# Side-chain edits in a minibinder against a FliG domain protein

The target was the flagellar motor switch protein FliG C-terminal domain-containing protein from Bdellovibrionales.

Target sequence: MGMLDRYKKKGGFVQLLNLIETSGKQKQEQFLSLIGQESPVWEEAIRQKSLSLDKILSWDSSHLREIFSRLQPLTLATALHGMPKEKTDVVMSLMSVTDQRKIQQVLDESSPTPAEVGTCIMKIITETRGFIQGGIVKIEKIDVSLVIVENIEEQLSSQAVTRSLGAIGLPAADEAPPSSEPTSEARSEGRSDHSKEEVDFLKKKVNQLVGENASLKQELAILRGKLDQIKKIA

Starting binder sequence: SPMPLSEDEIERMLDMLEEEMQRYFQELMEAYEAFLEARAKGGSGTRRKLRELERKIEDFERVLDSASRQMREIMEFLNQ

The predicted pose of the binder on its target:
């Protein structure tokens, strides 16, 4: 049983990346250490592909302007409370005089807790990820190393094997052509109204998932209790 | 092949599972509320919110399925 086994299916890398990318610094370090104990290749890839405020702020001003213009003023102002002046100056320089005044007013009128600041910094990161996933931000034009190929789970499993065999210098498999862009899935419907039956189905599905989540949380509590008992005996 | 796990490693795995379930649950509920609000207003953005909700439903289903499997494996390991 390996911790990474549940992430090796298609989409599992992004699932794990989302968890790490939106965790606080201490939890990131704990989870990355756990990942790295099983696979240094996976740890390195998660670190490489994850967004952070520092990475985002290192991008060219044209990309930054596109991102920050789409953020809510309250989110941005709250996050700015947690940035050093040099980074605050960079962000404010991206904006029109009018927007600078709006942001400055929110800055002057607010006194957020460190937790609120951290939440808003994380929202900048999640909004940026959403812009990339939605195609609004073309990540391949900013930093090609942040592109997540569709079969990344397969590639990482192959790299782990190659690293283990690297002492004998075996060549890797043939280079594949560059992967295509991520696919989008859409249910094409020209009408915007939704029947009562469609909404009722969605409500039922959400309620089902809420119930499953509650059941699994109870099972998790049972597991923690059993683990605590084992620790007392050992 | 399964690796031997220490009790501390299992505890960290459970922490990671719980954090992930909680994160995706919050994302689902936010998407659900956003869809209901958009539908109530009758605006042109309702289709986009629906697609986002459907994506979050699929994401959460995958998270719950994988968490369930890993918890079963941990329980089996602890019962040895």
């Amino acid at each position: 049983m390996g911790m990474l086994d549940r992430y090796k299916k298609k989409g599992g890398f992004v699932q794990l990346l989302n968890l790490i990318e939106t965790s606080g610094k201490q939890k990131q370090e704990q989870f990355l250490s756990l990942i790295g104990q099983e696979s240094p290749v996976w740890e390195e890839a998660i670190r490489q592909k994850s967004l952070s405020l520092d990475k985002i702020l290192s991008w060219d001003s044209s990309h930054l302007r596109e991102i920050f213009s789409r953020l809510q003023p309250l989110t941005l102002a709250t996050a700015l409370h947690g940035m050093p002046k040099e980074k605050t100056d960079v962000v404010m320089s991206l904006m029109s005089v009018t927007d600078q005044r709006k942001i400055q007013q929110v800055l002057d009128e607010s006194s957020p807790t460190p937790a609120e600041v951290g939440t808003c910094i994380m929202k900048i990161i999640t909004e940026t990820r959403g812009f990339i996933q939605g195609g609004i931000v073309k990540i391949e034009k900013i930093d090609v190393s942040l592109v997540i190929v569709e079969n990344i789970e397969e590639q990482l499993s192959s790299q782990a094997v190659t690293r283990s065999l690297g002492a004998i210098g075996l060549p890797a498999a043939d280079e594949a052509p560059p992967s295509s862009e991520p696919t989008s899935e859409a249910r094409s419907e020209g009408r915007s109204d939704h029947s009562k039956e469609e909404v009722d189905f969605l409500k039922k599905k959400v309620n089902q998932l809420v119930g499953e989540n509650a059941s699994l949380k109870q099972e998790l509590a049972i597991l923690r209790g059993k683990l605590d008992q084992i620790k007392k005996i050992a | 092949s399964p690796m031997p796990l220490s009790e501390d490693e299992i505890e960290r795995m459970l922490d990671m599972l719980e954090e992930e379930m909680q994160r995706y649950f919050q994302e689902l509920m936010e998407a659900y509320e956003a869809f209901l609000e958009a539908r109530a207003k009758g605006g042109s953005g309702t289709r986009r919110k629906l697609r986002e909700l459907e994506r979050k439903i699929e994401d959460f289903e995958r998270v719950l399925d994988s968490a369930s499997r890993q918890m079963r494996e941990i329980m089996e390991f602890l019962n040895q």

All structures and binding outcomes described here were computed, and none was measured.

## The amino-terminal loop and second helix

The first trial put asparagine in place of the binder's Ser6, which would likely leave binding unchanged. Neither side chain made steady contact with the target from this loop position. The starting design remained the parent, the best design so far and the basis for the next edit.

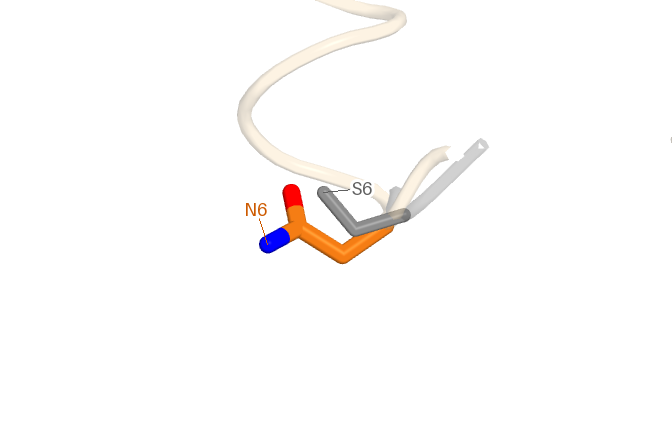
Asparagine (orange) in place of Ser6 (gray), with no target residue, blue in other close-ups, near enough to be drawn. Here and below, any dashes link polar atoms that lie close in one sampled model; the text counts only contacts that most of the models share.

The variant with glutamine in place of Leu50, in helix 2, was expected to bind as well as the parent and was not kept. Leucine lay against the target's His194 and Leu202, whereas glutamine retained only Leu202, suggesting that the histidine contact contributed little.

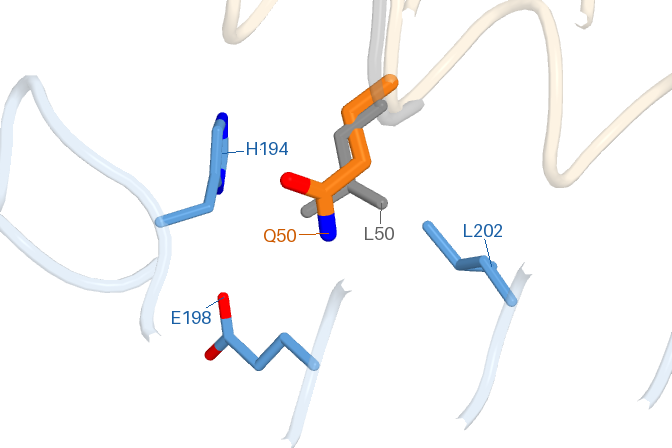
Glutamine in place of Leu50, beside target His194, Glu198 and Leu202.

There was reason to expect that arginine in place of Leu64 would make binding neither stronger nor weaker, so the parent stood. Leucine touched the target's Glu212, Asn213 and Leu216. Arginine gave up Asn213 but formed a salt bridge with Glu212, perhaps an even exchange.

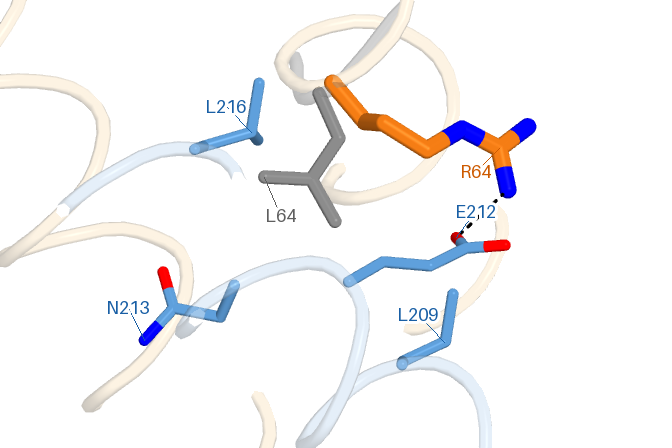
Arginine in place of Leu64, beside target Leu209, Glu212, Asn213 and Leu216.

With phenylalanine in place of the binder's loop residue Met3, binding was predicted to persist unchanged, and the edit was set aside. Methionine had no steady partner, while the ring reached the target's Met1. The binder's Leu5 and Ile74 lost that same residue, possibly cancelling the gain.

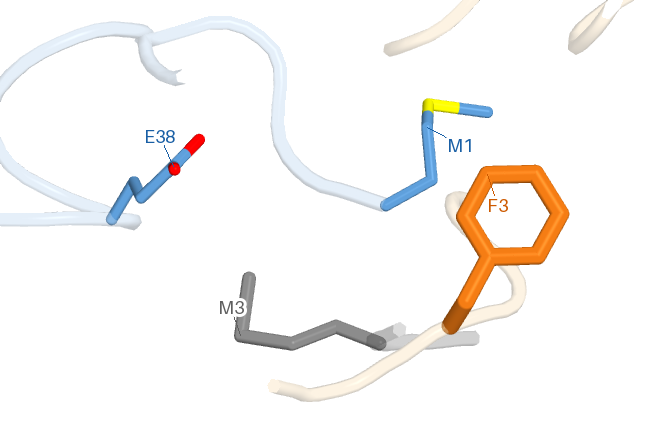
Phenylalanine in place of binder Met3, beside target Met1 and Glu38.

Given tryptophan in place of Met71, the binder would likely bind far worse. The flexible methionine in helix 2 had fitted against the target's Leu216, Leu220 and Leu223. The variant could not be placed reliably, but a rigid double ring was plausibly too bulky for this patch.

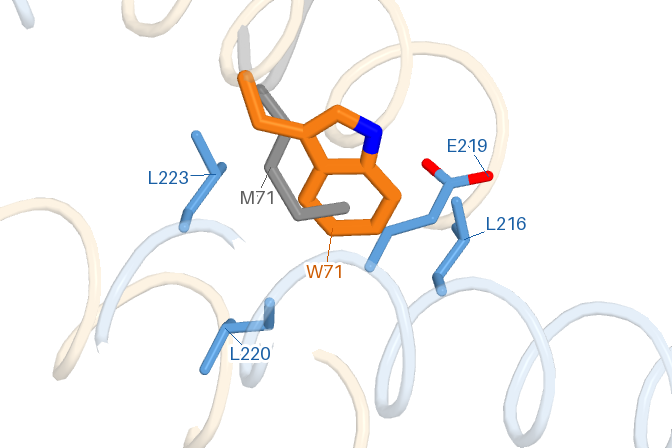
Tryptophan in place of Met71, laid onto the parent's pose beside target Leu216, Glu219, Leu220 and Leu223.

## Polar and aromatic positions on both helices

The variant with methionine in place of Glu20, in helix 1, was predicted to match the parent and was not adopted. Methionine still rested on the target's Tyr7, Gln15 and Leu19, but lacked glutamate's hydrogen bonds and its salt bridge to target Arg6. The binder's Glu73 paired with that arginine instead, which may have compensated.

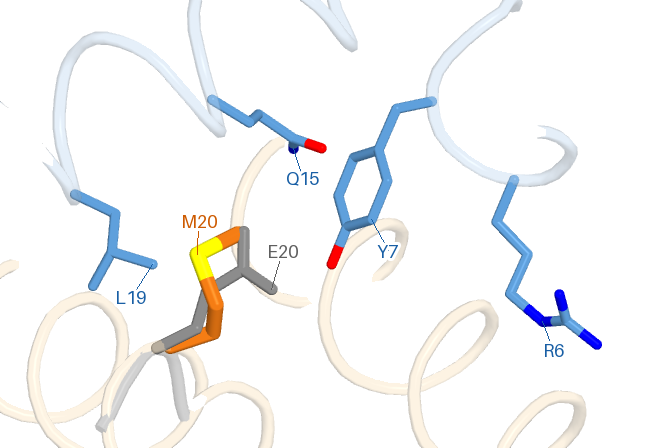
Methionine in place of Glu20, beside target Arg6, Tyr7, Gln15 and Leu19.

There were grounds to expect that glutamate in place of Tyr32 would make binding stronger, and this variant became the parent. Tyrosine had touched the target's Lys203 and Val206, while glutamate kept only Val206. Elsewhere, the binder's Met13, Leu36 and Met71 gained contacts with target Met1, Lys203 and Glu219, respectively, though other contacts disappeared. A negative charge may have suited the nearby lysine, but no salt bridge appeared to support that explanation.

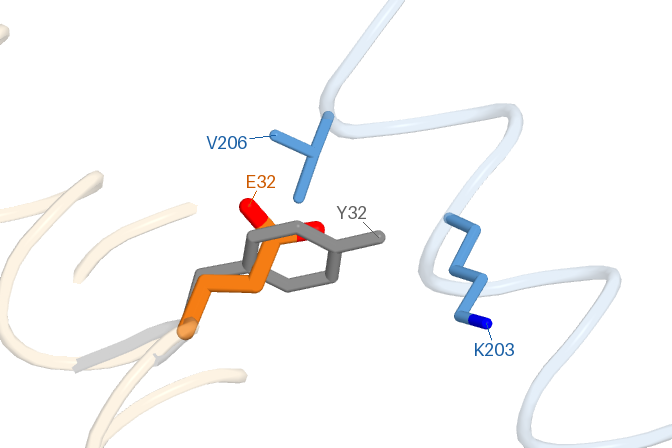
Glutamate in place of Tyr32, beside target Lys203 and Val206.

When isoleucine was put in place of Glu18, predicted binding weakened greatly. This helix 1 glutamate had lain against the target's Leu220 and formed a salt bridge with its Arg224. No dependable arrangement emerged for the variant, probably because isoleucine could not replace the charge pairing.

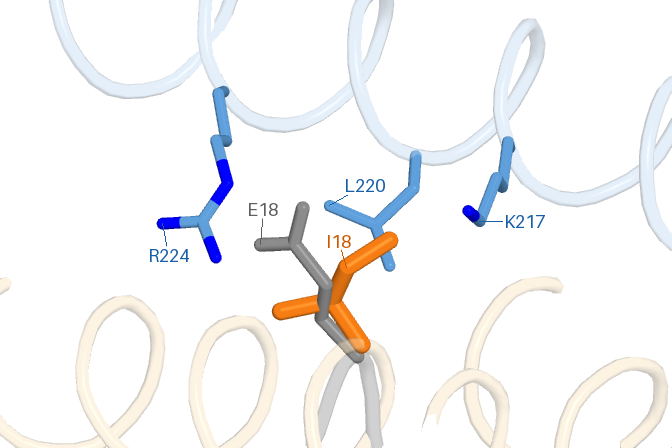
Isoleucine in place of Glu18, laid onto the parent's pose beside target Lys217, Leu220 and Arg224.

With leucine in place of Ser66, in helix 2, the binder would likely bind much worse. Serine had touched the target's Arg6, whereas leucine found no steady partner. The binder shifted and its Asp8 lost a salt bridge to target Lys231, suggesting that the parent's arrangement accommodated the larger side chain poorly.

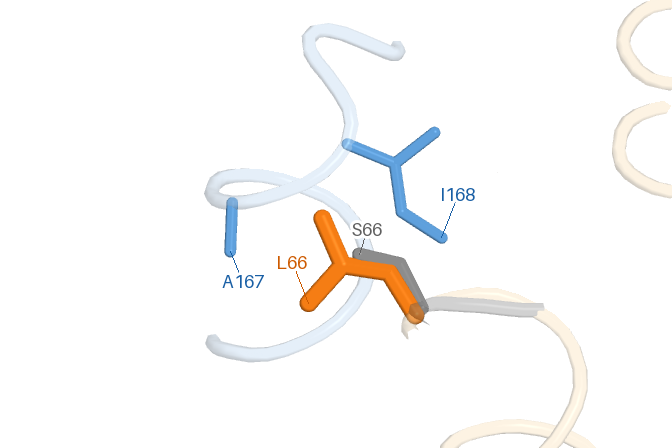
Leucine in place of Ser66, with the parent laid onto the new pose, near target Ala167 and Ile168.

The variant with tyrosine in place of Phe60 was expected to bind far less tightly than the parent. Both rings met the target's Leu209 and Asn213, and tyrosine even added a hydrogen bond to Asn213. The cost of burying a hydroxyl, along with losses elsewhere such as binder Leu28 against target Val206, may have outweighed that bond.

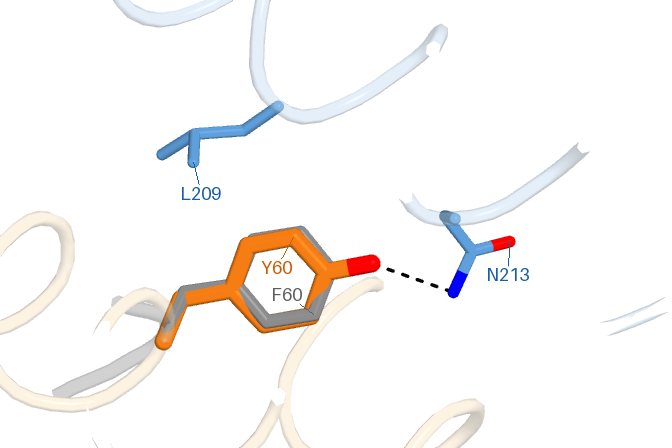
Tyrosine in place of Phe60, beside target Leu209 and Asn213.

## Along the target's carboxy-terminal helix and amino-terminal region

There was reason to expect weaker binding from leucine in place of Ile57. Isoleucine had sat against the target's Lys205, Val206 and Leu209, but leucine was modelled several turns away, at Leu220, Leu223 and Arg224. Since both are hydrophobic and equal in size, isoleucine's branching may have helped set the binder's position.

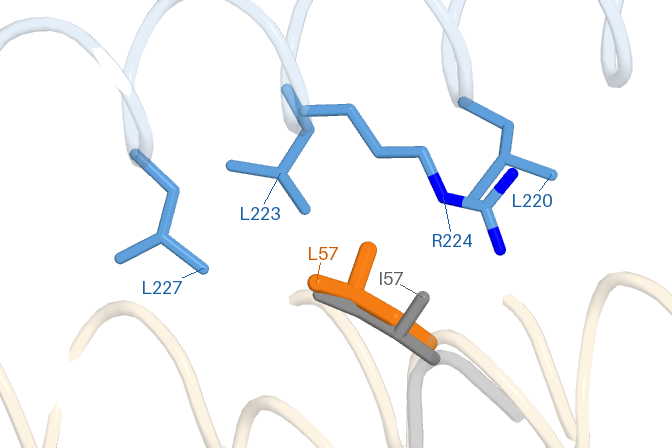
Leucine in place of Ile57, with the parent laid onto the new pose, beside target Leu220, Leu223, Arg224 and Leu227.

With threonine in place of Ser68, binding was predicted to weaken. Serine had fitted against the target's Leu216, which threonine only grazed. The added methyl group may have hindered the close approach of helix 2.

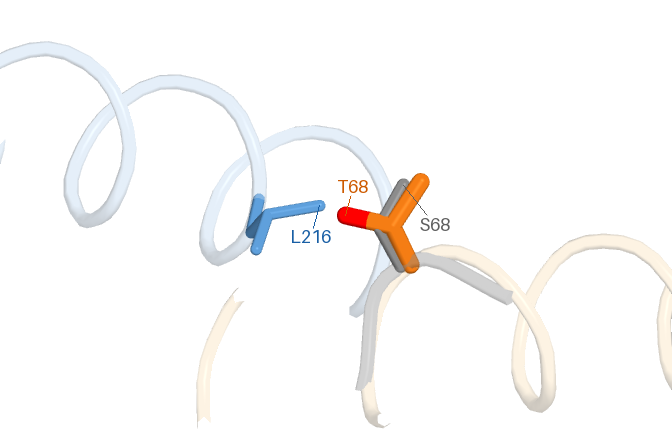
Threonine in place of Ser68, beside target Leu216.

Given leucine in place of Glu20, the binder would likely bind no differently, and the parent was retained. The pose moved, and leucine kept none of glutamate's contacts with the target's Arg6, Tyr7 and Leu19. Together with the methionine trial, this implied that those interactions were dispensable.

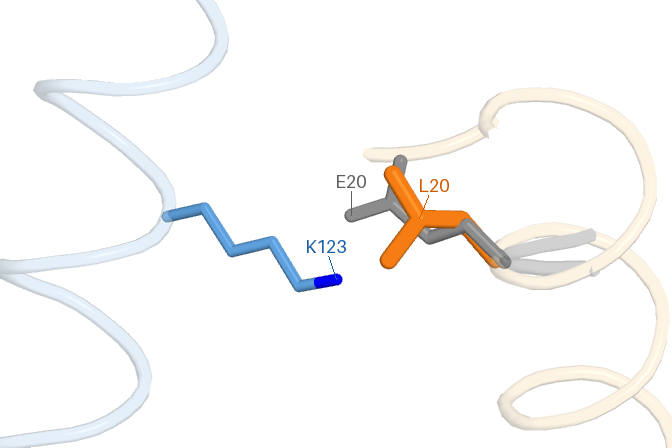
Leucine in place of Glu20, with the parent laid onto the new pose, near target Lys123.

The variant with tryptophan in place of Leu28 was expected to bind much less tightly than the parent. Leucine, in helix 1, had nestled against the target's Val206 and Leu209. Tryptophan instead met target Glu219, Leu220 and Leu223 in a displaced pose, as though the original site could not hold it.

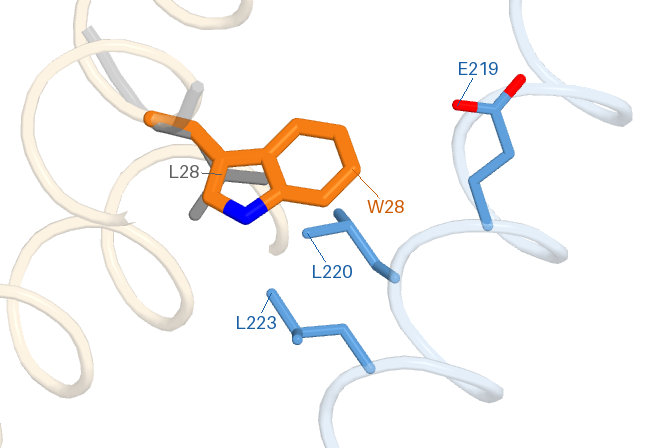
Tryptophan in place of Leu28, with the parent laid onto the new pose, beside target Glu219, Leu220 and Leu223.

There were grounds to expect that aspartate in place of Ile10 would make binding far weaker. Isoleucine, early in helix 1, had covered the target's Leu227, which aspartate scarcely reached. A short, charged side chain was presumably a poor partner for that nonpolar surface.

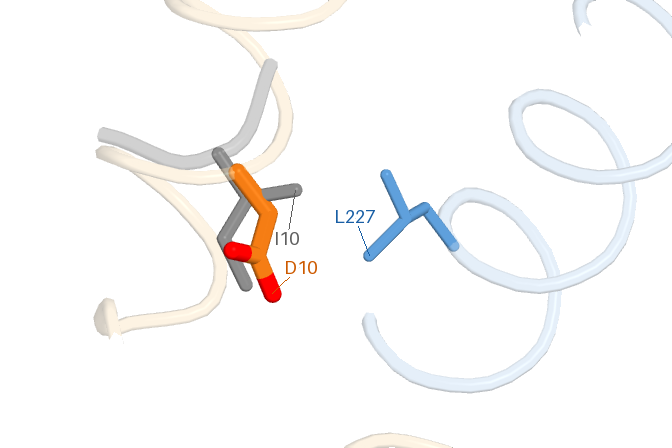
Aspartate in place of Ile10, beside target Leu227.

When alanine was put in place of Glu33, predicted binding strengthened greatly, and the variant became the parent, retaining Glu32. Glu33 had made no steady contact, whereas alanine settled against the target's Gln30 and Phe31 in a shifted pose. The binder's Gln22 and Gln26 gained hydrogen bonds to target Thr22, and its Phe25 reached target Leu19, although contacts with target Met1 were lost. Removing a long, charged side chain probably let the target's amino-terminal region close against helix 1.

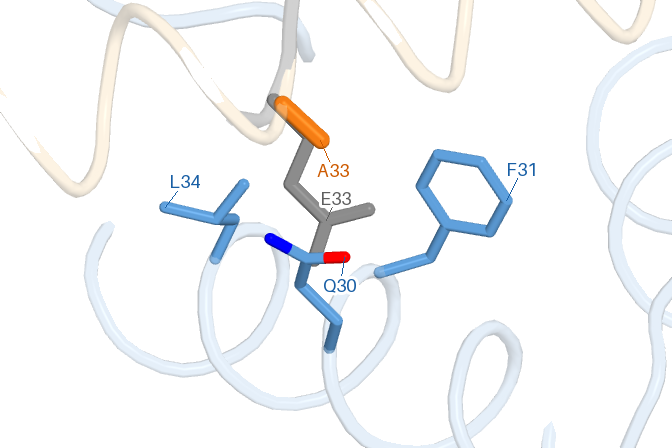
Alanine in place of Glu33, with the earlier parent laid onto the new pose, beside target Gln30, Phe31 and Leu34.

With valine in place of Glu11, the binder would likely bind far worse. Glutamate had lain across the target's Leu227 while forming a salt bridge with its Lys231. Valine merely brushed target Leu202 in a different pose, suggesting that glutamate's reach and charge had helped anchor this end of helix 1.

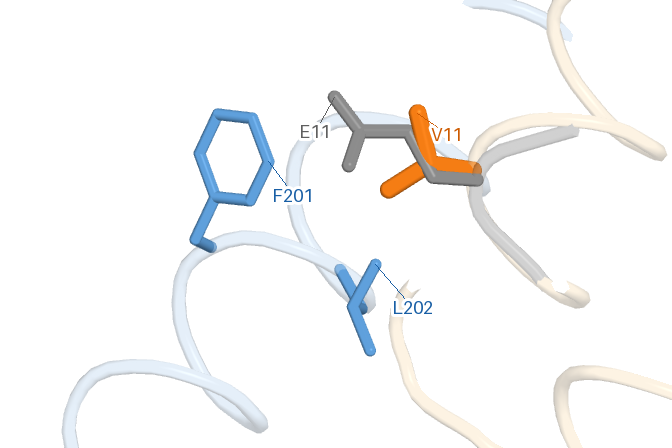
Valine in place of Glu11, with the parent laid onto the new pose, near target Phe201 and Leu202.

## The interface as a whole

The best design carried glutamate in place of Tyr32 and alanine in place of Glu33, and was predicted to bind far better than the starting design.

Final binder sequence: SPMPLSEDEIERMLDMLEEEMQRYFQELMEAEAAFLEARAKGGSGTRRKLRELERKIEDFERVLDSASRQMREIMEFLNQ

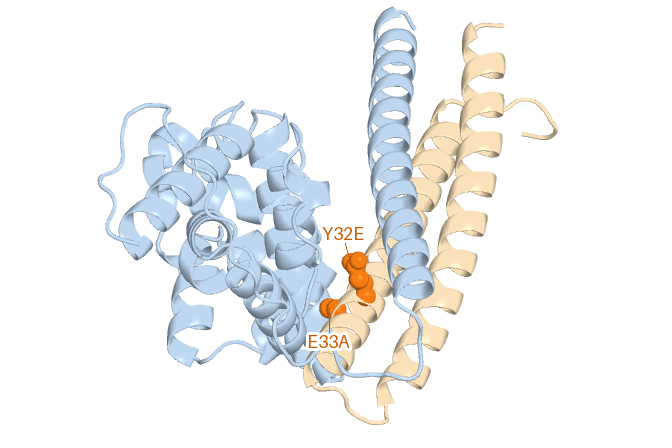
The final complex, with the target pale blue, the binder pale orange and the edited side chains Glu32 and Ala33 as orange spheres.

The predictions favored closely fitted hydrophobic side chains along the target's carboxy-terminal helix. The binder's Leu28, Ile57 and Phe60 met the stretch from Val206 to Asn213, its Met71 met the leucines around Leu220, and its Ile10 met Leu227. Beside these, acidic side chains were favored at binder positions 11 and 18, opposite target Lys231 and Arg224.

Toward the target's amino-terminal region, the predictions favored a small, nonpolar residue at binder position 33 and glutamate at 32, which paired with target Arg6 in the final model. Binder positions 3, 6, 20, 50 and 64 tolerated the edits tried without benefit. The edits to avoid, by these predictions, were tryptophan at 28 or 71, larger replacements for the serines at 66 and 68, altered branching at 57, an added hydroxyl at 60, aspartate at 10, and nonpolar replacements for the glutamates at 11 and 18.